# Fitting an Antibody to a Helix of an OmpA Family Protein

The antibody in this example covers an exposed helix and the short loop after it on a bacterial OmpA family protein. The helix begins with charged and polar side chains and becomes more hydrophobic toward its far end. The binder is an Fv, made of the variable domains of a heavy chain (HC) and a light chain (LC).

Target sequence: MDGGHLIEGHTDNVGNPVSNQQLSEKRAQSVKDWLVISSNVPEGRFEVKGLGDTKPIADNQTEDGKAKNRRVEIILIPSATQ

Starting antibody: VH: QVQLVQSGPEVKKPGASVKVSCKASGYTFTRLGISWVRQAPGQGLEWLGWINPKNGDTNYAQKFQGRVTMTTDTSTSTASMELRSLRSDDTAVYYCARFSNRGFYDGGSGGSAIFFPWGQGTLVTVSS VL: DIQMTQSPVSLSASVGDRVTITCRASQSIDDYLNWYQQKPGRAPKLLIYYASNSVTGGPSRFSGRGSETEFSLTISSLQPEDFATYYCQQYESEPYTFGQGTKLEIK

Folding the sequences together gives this model.
């Protein structure tokens, strides 16, 4: 399988947008670091992206919703060459 | 299955040298780094340094600078650590562990020394 | 060098207990902290990376918290296989350093 992995980091809405962007990038990078170690997938197949608090999937007004928004998503991208 | 299999136990006298080997399997050997970590009996863990098998680059903890040499042989997928001028307080289990450093593939600094997996350990006993 | 100080040094607990182990760094290490479990005669086993991330396939009862200088590992309901020594390890900067360990024993 020659496809890629997009690793997206997300935060809840607590804090300011700059800090949340940085946190989301670090969160995504930490998952890449683990996947590089724990899998046989070359590091070049991973792309890291922080999205801060801009893409909530749950209600930021509740603690349950905030917990769901604090997440990393891994998106498998099929190989464009095959 | 990724595995790191280490050489057997060693008994040495003070002043001697020891070489511990670590044979890797289940992945492309040059893709990731090897760190060495030791544990004296009943004690905690102490990092000695790492080697990048792709280019042979090393970085040693200052405490071991001048006494340790780390090498790899890519044809046998084997990392080795040699510790010279042994003292009784070098008695420990020596582990190899696979890891990555961001400087290995993107020129960055800091933060990816997650050790996984570990070899089974090699007991080195230094006694007169 | 960054010193990592664990507390307590040892701990007795019963199956089913909630256990928390702490780790303090001598300077900020951001979230660059791992937790390992080690059983006698065995190599350390990675449980948590980046302060709070569980390794794939690891038991959900282990959780990590903290940032900068103060970190903790919690076992929510202790199982017989959890009696071991636990180490934190920082990876903010070289030399990579470990806490002195916390031994968790059966009561």
């Amino acid at each position: 399988m020659d496809g890629g992995h997009l690793i997206e980091g997300h935060t809840d809405n607590v804090g300011n947008p700059v800090s949340n962007q940085q946190l989301s990038e670090k969160r995504a990078q930490s998952v890449k670091d683990w996947l590089v170690i724990s899998s046989n997938v070359p590091e070049g197949r991973f792309e890291v992206k922080g999205l801060g608090d801009t893409k909530p999937i749950a209600d930021n007004q509740t603690e349950d919703g905030k917990a769901k928004n604090r997440r990393v998503e891994i998106i498998l991208i099929p190989s464009a060459t095959q | 299955q990724v595995q790191l299999v280490q050489s057997g136990p060693e008994v040495k006298k003070p002043g001697a040298s020891v070489k511990v080997s670590c044979k890797a399997s289940g992945y492309t050997f040059t893709r990731l780094g090897i760190s060495w970590v030791r544990q004296a009996p009943g004690q905690g863990l102490e990092w000695l340094g790492w080697i990048n098998p792709k280019n042979g680059d090393t970085n040693y903890a200052q405490k071991f600078q001048g006494r340790v040499t780390m090498t790899t042989d890519t044809s046998t997928s084997t990392a080795s650590m040699e510790l010279r001028s042994l003292r009784s307080d070098d008695t420990a289990v020596y582990y190899c562990a696979r890891f990555s450093n961001r400087g290995f593939y993107d020129g960055g600094s800091g933060g990816s020394a997650i050790f996984f997996p570990w070899g089974q350990g090699t007991l080195v006993t230094v006694s007169s | 060098d960054i010193q990592m100080t664990q507390s307590p040094v040892s701990l007795s607990a019963s199956v089913g207990d909630r256990v928390t182990i702490t780790c303090r760094a001598s300077q900020s290490i951001d979230d660059y902290l791992n937790w390992y479990q080690q059983k006698p005669g065995r190599a350390p086993k990675l449980l948590i990376y980046y302060a709070s991330n569980s390794v794939t396939g690891g038991p959900s009862r282990f959780s990590g918290r903290g940032s900068e200088t103060e970190f903790s590992l919690t076992i929510s309901s202790l199982q017989p296989e959890d009696f071991a020594t636990y180490y934190c390890q920082q990876y903010e900067s070289e030399p990579y350093t470990f806490g002195q360990g916390t031994k968790l024993e059966i009561k």

Residues are numbered sequentially along each chain, not by an antibody convention. At the start, the light chain meets target Lys26, Ser30 and Trp34, while the heavy chain reaches from target Gln29 past Asp33 and Ile37 to Glu43. Each step makes one or more substitutions in the template, the best design so far, and is judged against it. All the structures and changes in binding described here are computed predictions, and none comes from an experiment.

## Around target Trp34 and the edges of the site

In step 1, LC Val55→Leu is predicted to destabilize the complex severely. The valine, in CDR-L2, rests against target Trp34, whereas the leucine variant cannot be placed reliably on the target. Leucine is also hydrophobic, but it is longer and branches farther from the backbone, so the difficulty is probably one of shape.

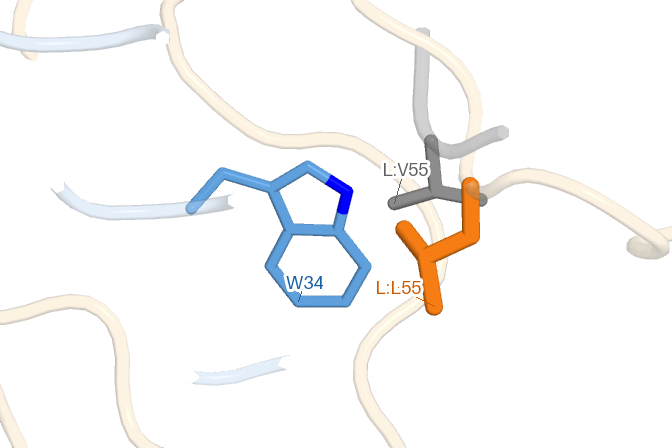
LC Val55→Leu beside target Trp34, with the old side chain in gray, the new one in orange and the target residue in blue. Here and below, any dashes link polar atoms that lie close in one sampled model; the description keeps to bonds found in a majority of the models.

Step 2, HC Arg31→Ser, brings a large predicted destabilization. The arginine, in CDR-H1, hydrogen bonds to the backbone of target Ser39 and Val41, just past the helix. No dependable binding geometry emerges with serine. Its hydroxyl can form hydrogen bonds, but probably sits on too short a side chain to reach these partners.

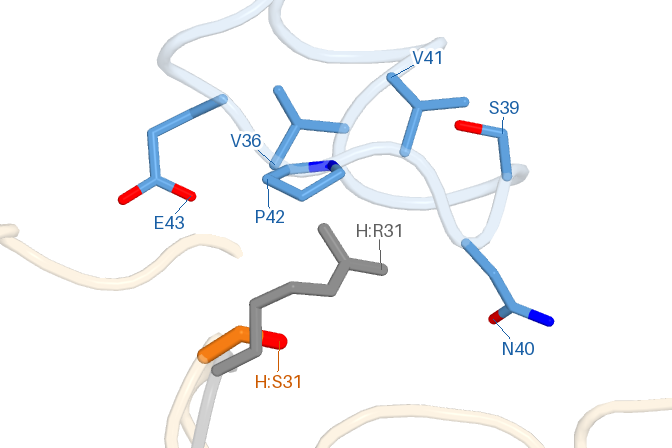
HC Arg31→Ser, laid onto the template's pose, with target Val36 and Ser39 through Glu43.

Step 3 combines HC Gly26→Asn + HC Ser112→Asp + LC Asp30→Thr and is predicted to destabilize the complex greatly. In the template, the backbone of HC Gly26 hydrogen bonds to target Asn40, HC Ser112 lies against target Asp33, and LC Asp30 forms a salt bridge with target Lys26. The variant's placement is uncertain. Putting a carboxylate beside target Asp33 and removing the one that serves Lys26 could both be costly, but their effects cannot be separated.

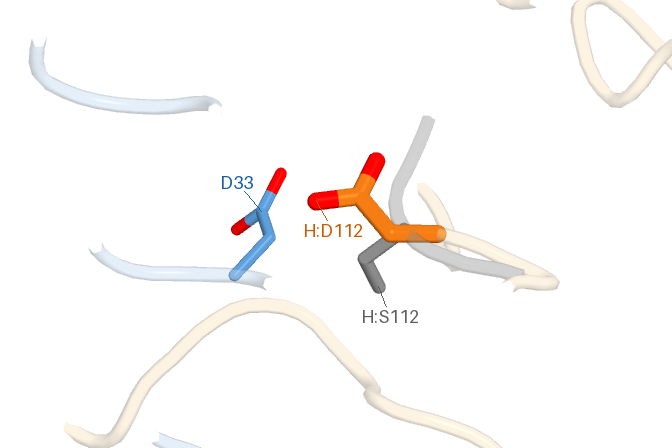
HC Ser112→Asp, laid onto the template's pose, with target Asp33.

With LC Val55→Met in step 4, the complex is predicted to be destabilized, though less than with leucine. The valine's contact with target Trp34 again gives way to an unreliable model. Both results suggest a space suited to a compact side chain, in which flexible methionine may adjust somewhat better than leucine.

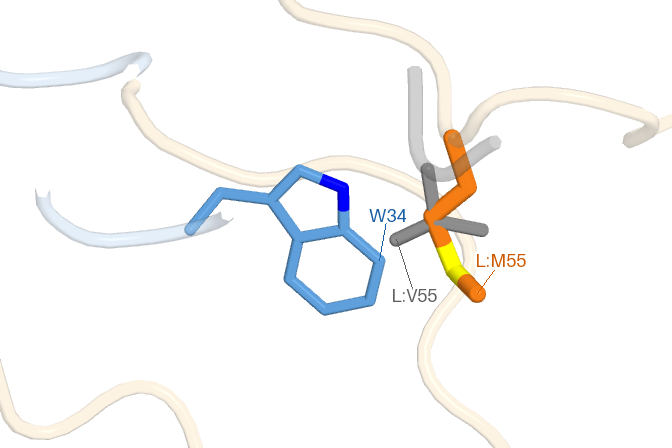
LC Val55→Met beside target Trp34.

HC Arg31→Met, in step 5, is predicted to destabilize the complex strongly. Methionine has much of arginine's length but cannot donate its hydrogen bonds to the backbone of target Ser39 and Val41, and the variant finds no well-defined position. Taken with serine, this suggests that the starting design needs both reach and hydrogen bond donors here, and perhaps the positive charge.

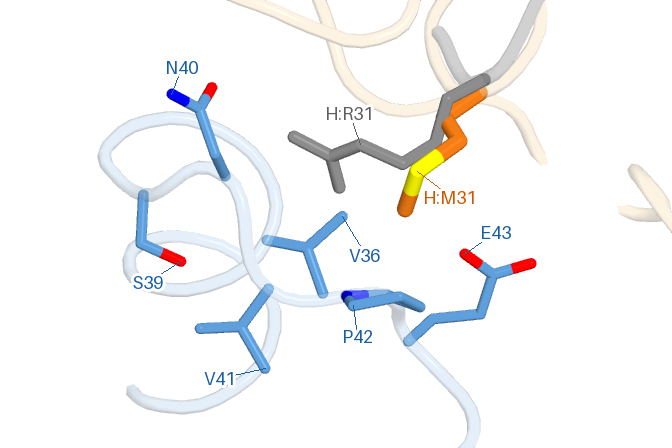
HC Arg31→Met, superposed on the template's pose, with target Val36 and Ser39 through Glu43.

For step 6, HC Phe99→Val + LC Asp30→Glu + LC Thr56→Trp, the prediction is a much less stable complex. HC Phe99 only grazes target Ile37 in the template, while LC Asp30 pairs with target Lys26 and LC Thr56 hydrogen bonds to target Trp34. Glutamate keeps the charge but shifts it, and tryptophan replaces a small polar group with a bulky ring. Without a trustworthy structure for the variant, or separate tests, no single substitution can be blamed.

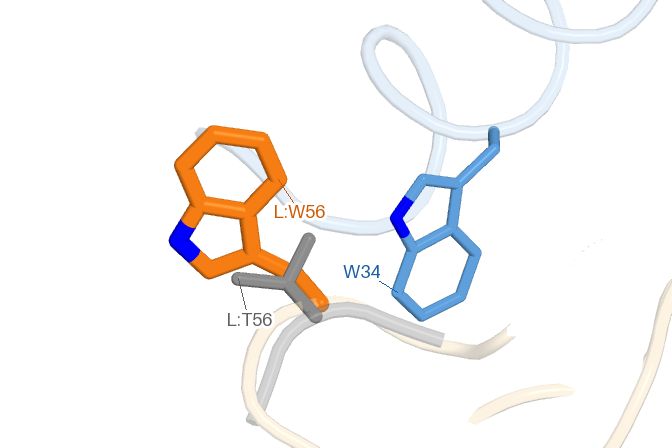
LC Thr56→Trp, laid onto the template's pose, with target Trp34.

Step 7, HC Tyr105→Gly + HC Ala113→Pro + LC Asn53→Asp, is predicted to destabilize the complex sharply. Beforehand, HC Tyr105 lies against target Glu43, HC Ala113 has no lasting target contact, and LC Asn53 hydrogen bonds to target Ser30. The new contacts cannot be assigned with confidence. Proline may constrain CDR-H3 awkwardly, and aspartate trades a hydrogen bond donor for a charge, but neither effect is isolated. The starting design remains the template.

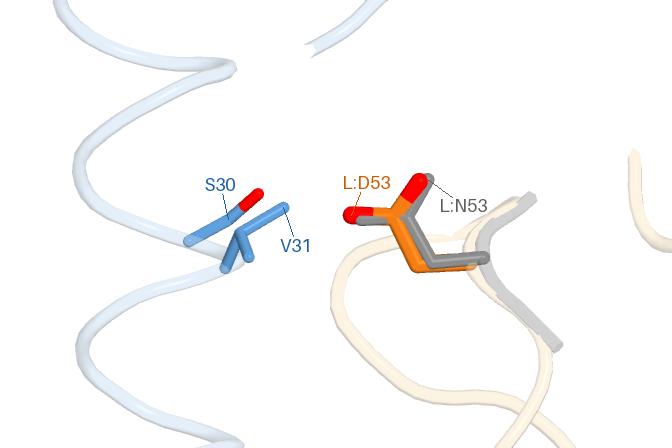
LC Asn53→Asp, superposed on the template's pose, with target Ser30 and Val31.

## CDR-H3 along the helix

In step 8, HC Ser100→Tyr is predicted to stabilize the complex. The serine, in CDR-H3, only brushes target Val36 and Ile37, whereas tyrosine lies against both and also against Asp33. The broad ring probably fills space that serine leaves open and covers hydrophobic surface on the helix. This variant becomes the template.

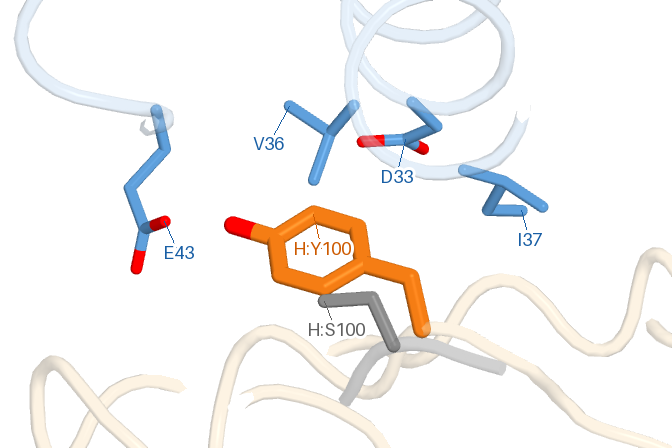
HC Ser100→Tyr with target Asp33, Val36, Ile37 and Glu43.

Step 9, HC Leu32→Phe + HC Ser112→Ala + HC Ile114→Met, leaves predicted stability about the same. In the current template HC Leu32 only skims target Val36, while phenylalanine contacts both Val36 and Ile37. Alanine stays against target Asp33 but gives up the serine's hydrogen bond to it. Methionine exchanges the isoleucine's contact with target Ile37 for Asp33 and Trp34, and LC Thr56 also settles against Trp34. Gains and losses may cancel, and the substitutions are not kept.

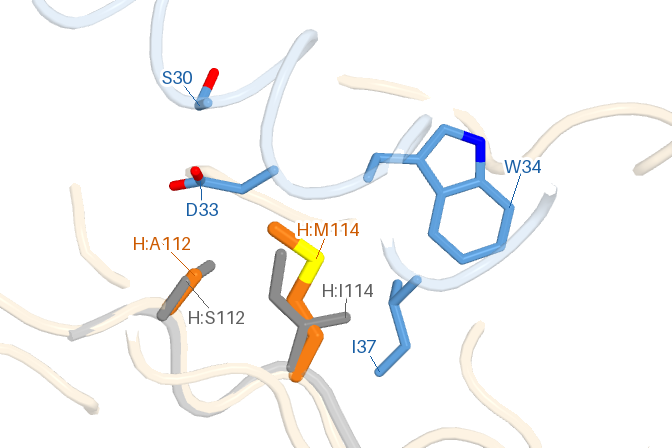
HC Ile114→Met + HC Ser112→Ala with target Ser30, Asp33, Trp34 and Ile37.

Step 10 combines HC Tyr105→Gly + HC Phe116→Tyr + LC Ser52→Gln and is predicted to stabilize the complex. HC position 105 has only a marginal contact with target Glu43 before and after, and LC position 52 has no persistent partner in either form. HC Tyr116 covers target Trp34, Ile37 and Ser38, as the phenylalanine does. LC Tyr49 gains a contact with target Ser30, but the contacts do not reveal which substitution helps. All three enter the template. HC Tyr105→Gly also appears in step 7, which shows why a combination's outcome should not be assigned to each of its members.

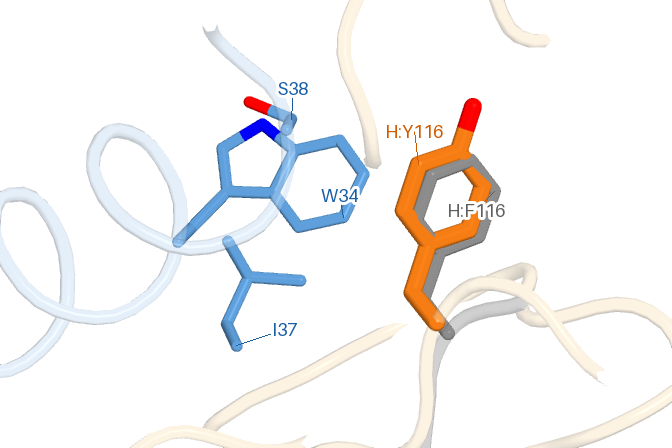
HC Phe116→Tyr with target Trp34, Ile37 and Ser38.

HC Gly110→Ser, in step 11, is predicted neither to stabilize nor to destabilize the complex appreciably. Neither residue makes a lasting contact with the target, so this part of CDR-H3 seems to tolerate a small side chain without profiting from it. The template keeps its glycine.

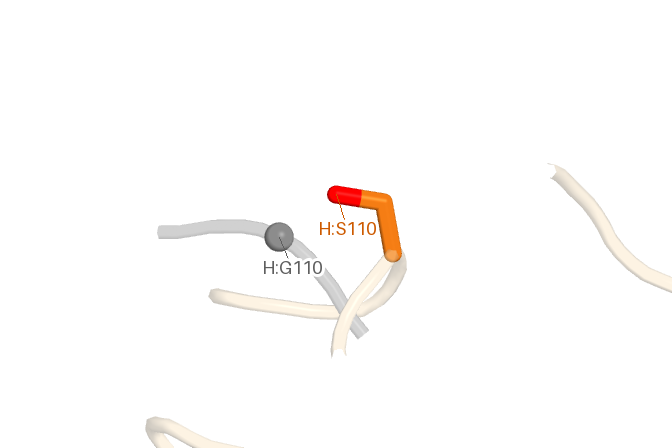
HC Gly110→Ser, with no target residue near enough to be drawn.

## CDR-L2 at the start of the helix

Step 12, LC Tyr50→His, is predicted to destabilize the complex greatly. The tyrosine spans target Lys26, Arg27 and Ser30, but histidine retains only Ser30. A large aromatic ring can lie along the hydrocarbon stems of lysine and arginine, and the smaller, more polar imidazole appears less able to do so.

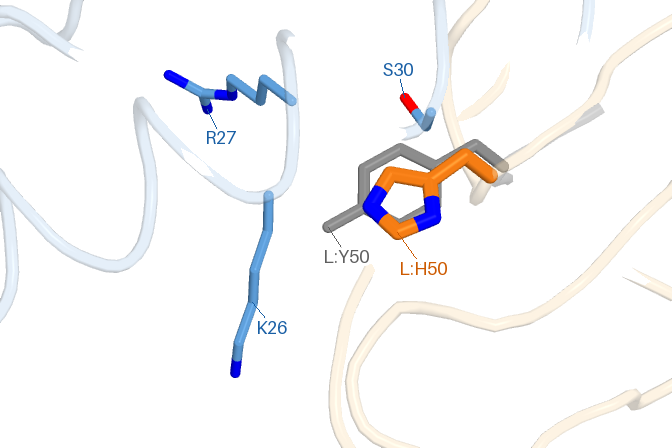
LC Tyr50→His with target Lys26, Arg27 and Ser30.

In step 13, LC Tyr50→Ile also gives a large predicted destabilization. Isoleucine contacts target Ser30 and Val31 and leaves Lys26 and Arg27, and the interface rearranges. LC Asp31 forms a salt bridge with target Arg27, LC Tyr32 meets target Lys26, and HC Ile114 meets target Trp34. Meanwhile, target Ser30 loses its contact with LC Tyr49 and its hydrogen bond with LC Asn53, and target Asn40 loses its bond with HC Gly26. The new contacts evidently do not compensate. Neither a smaller ring nor an aliphatic group seems to replace tyrosine's long, flat surface.

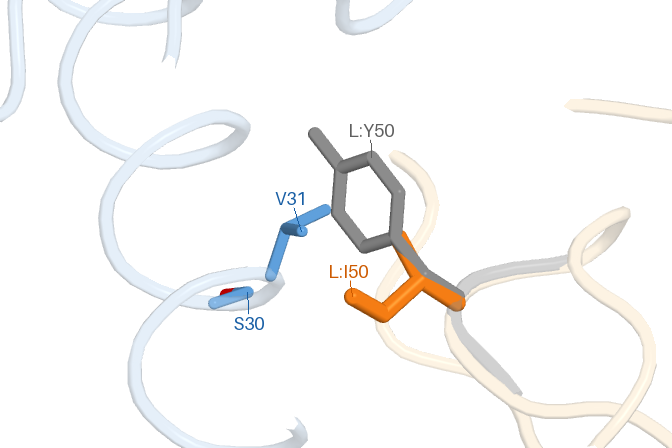
LC Tyr50→Ile, with the template laid onto the new pose, beside target Ser30 and Val31.

## The base and middle of CDR-H3

HC Arg98→Glu, in step 14, is predicted to destabilize the complex. The arginine hydrogen bonds to the backbone of target Ile37, near the end of the helix, where carbonyl oxygens tend to be exposed. Glutamate makes no steady contact, and the bond between HC Gly26 and target Asn40 disappears too. A positively charged donor probably suits this helix end, whereas a carboxylate cannot supply the same bond.

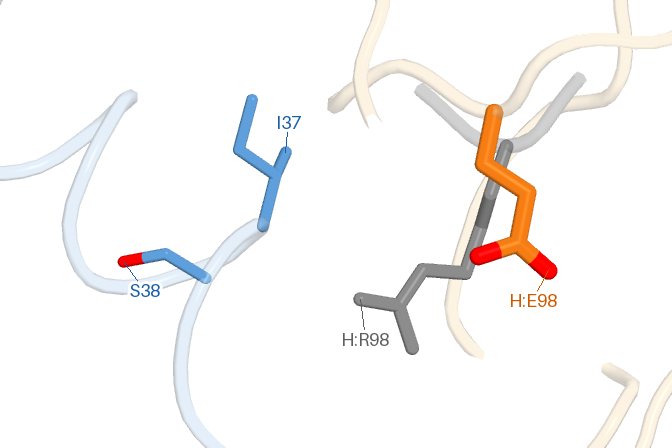
HC Arg98→Glu with target Ile37 and Ser38.

Step 15, HC Arg102→His + HC Tyr116→Phe + LC Thr56→Lys, is predicted to destabilize the complex severely. HC Arg102 lies along target Gln29 and forms a salt bridge with Asp33, but histidine hardly reaches either. The lysine loses the threonine's hydrogen bond to target Trp34, while the phenylalanine keeps the tyrosine's partners. Elsewhere, HC Tyr100 loses a hydrogen bond to target Glu43, and LC Tyr49 loses contact with target Ser30. The missing polar interactions are a plausible cause, although each substitution's share is unknown.

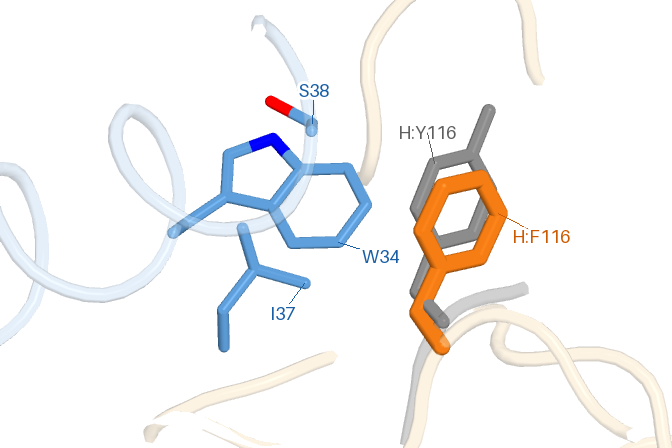
HC Tyr116→Phe with target Trp34, Ile37 and Ser38.

In step 16, HC Phe104→Leu is predicted to stabilize the complex. Neither side chain has a consistent partner on the target, so the contacts do not explain the gain. An effect on the conformation of CDR-H3 is possible. The substitution is kept.

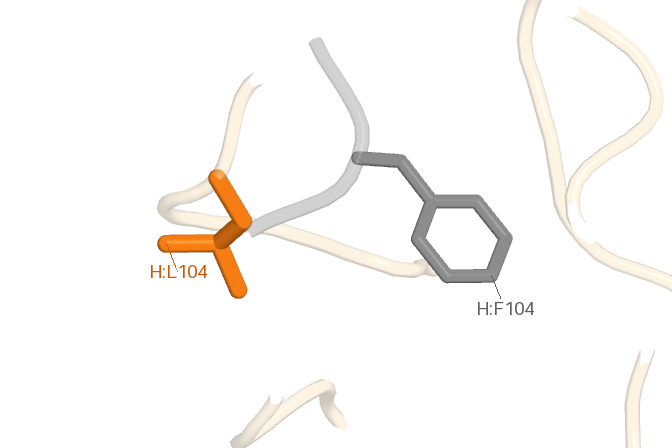
HC Phe104→Leu, with the template laid onto the new pose and no target residue near enough to be drawn.

## The interface as a whole

The best design is that of step 16, which carries HC Ser100→Tyr + HC Phe104→Leu + HC Tyr105→Gly + HC Phe116→Tyr + LC Ser52→Gln. Its complex is predicted to be far more stable than the starting one, and its interface is modelled with confidence.

Final antibody: VH: QVQLVQSGPEVKKPGASVKVSCKASGYTFTRLGISWVRQAPGQGLEWLGWINPKNGDTNYAQKFQGRVTMTTDTSTSTASMELRSLRSDDTAVYYCARFYNRGLGDGGSGGSAIFYPWGQGTLVTVSS VL: DIQMTQSPVSLSASVGDRVTITCRASQSIDDYLNWYQQKPGRAPKLLIYYAQNSVTGGPSRFSGRGSETEFSLTISSLQPEDFATYYCQQYESEPYTFGQGTKLEIK

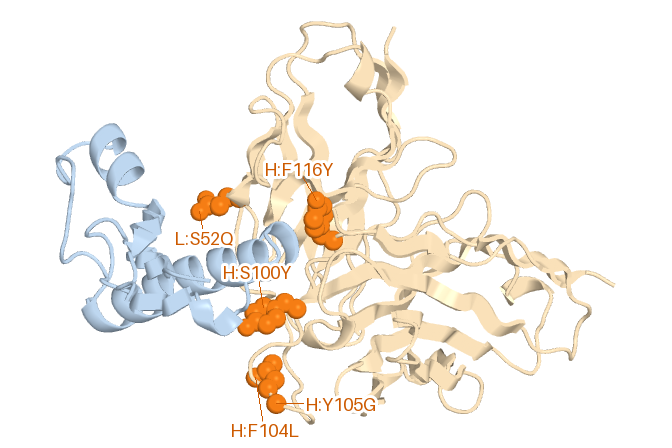
The whole final complex, with the target in pale blue, the binder in pale orange and the side chains that differ from the start as orange spheres.

The predictions favor a binder that lays aromatic rings along the helix. Single substitutions support tyrosine at LC 50, over target Lys26, Arg27 and Ser30, and at HC 100, which in the final model contacts target Asp33 and Val36 and hydrogen bonds to Glu43. HC Tyr116 spans target Trp34 and Ile37. HC Leu32 and Ile114 add to the cover of that isoleucine, while LC Leu46, Tyr49 and a compact Val55 surround the tryptophan.

Around this core, the favored design has matched polar partners. HC Arg98 and the backbone of HC Gly26 hold the helix end and loop, and HC Arg102 and Ser112 engage target Asp33. LC Asp30, Asn53 and Thr56 pair with target Lys26, Ser30 and Trp34, respectively. Of these binder positions, only HC 98 is tested alone. Arginine is also preferred at HC 31 in the starting design, although its hydrogen bonds are not among the final contacts.

The predictions argue against lengthening LC Val55, replacing LC Tyr50 with a smaller or aliphatic side chain, or removing the arginines that bond to the target backbone. They favor enlarging a side chain that falls short of the helix, as at HC 100, while preserving the salt bridges and hydrogen bonds around it.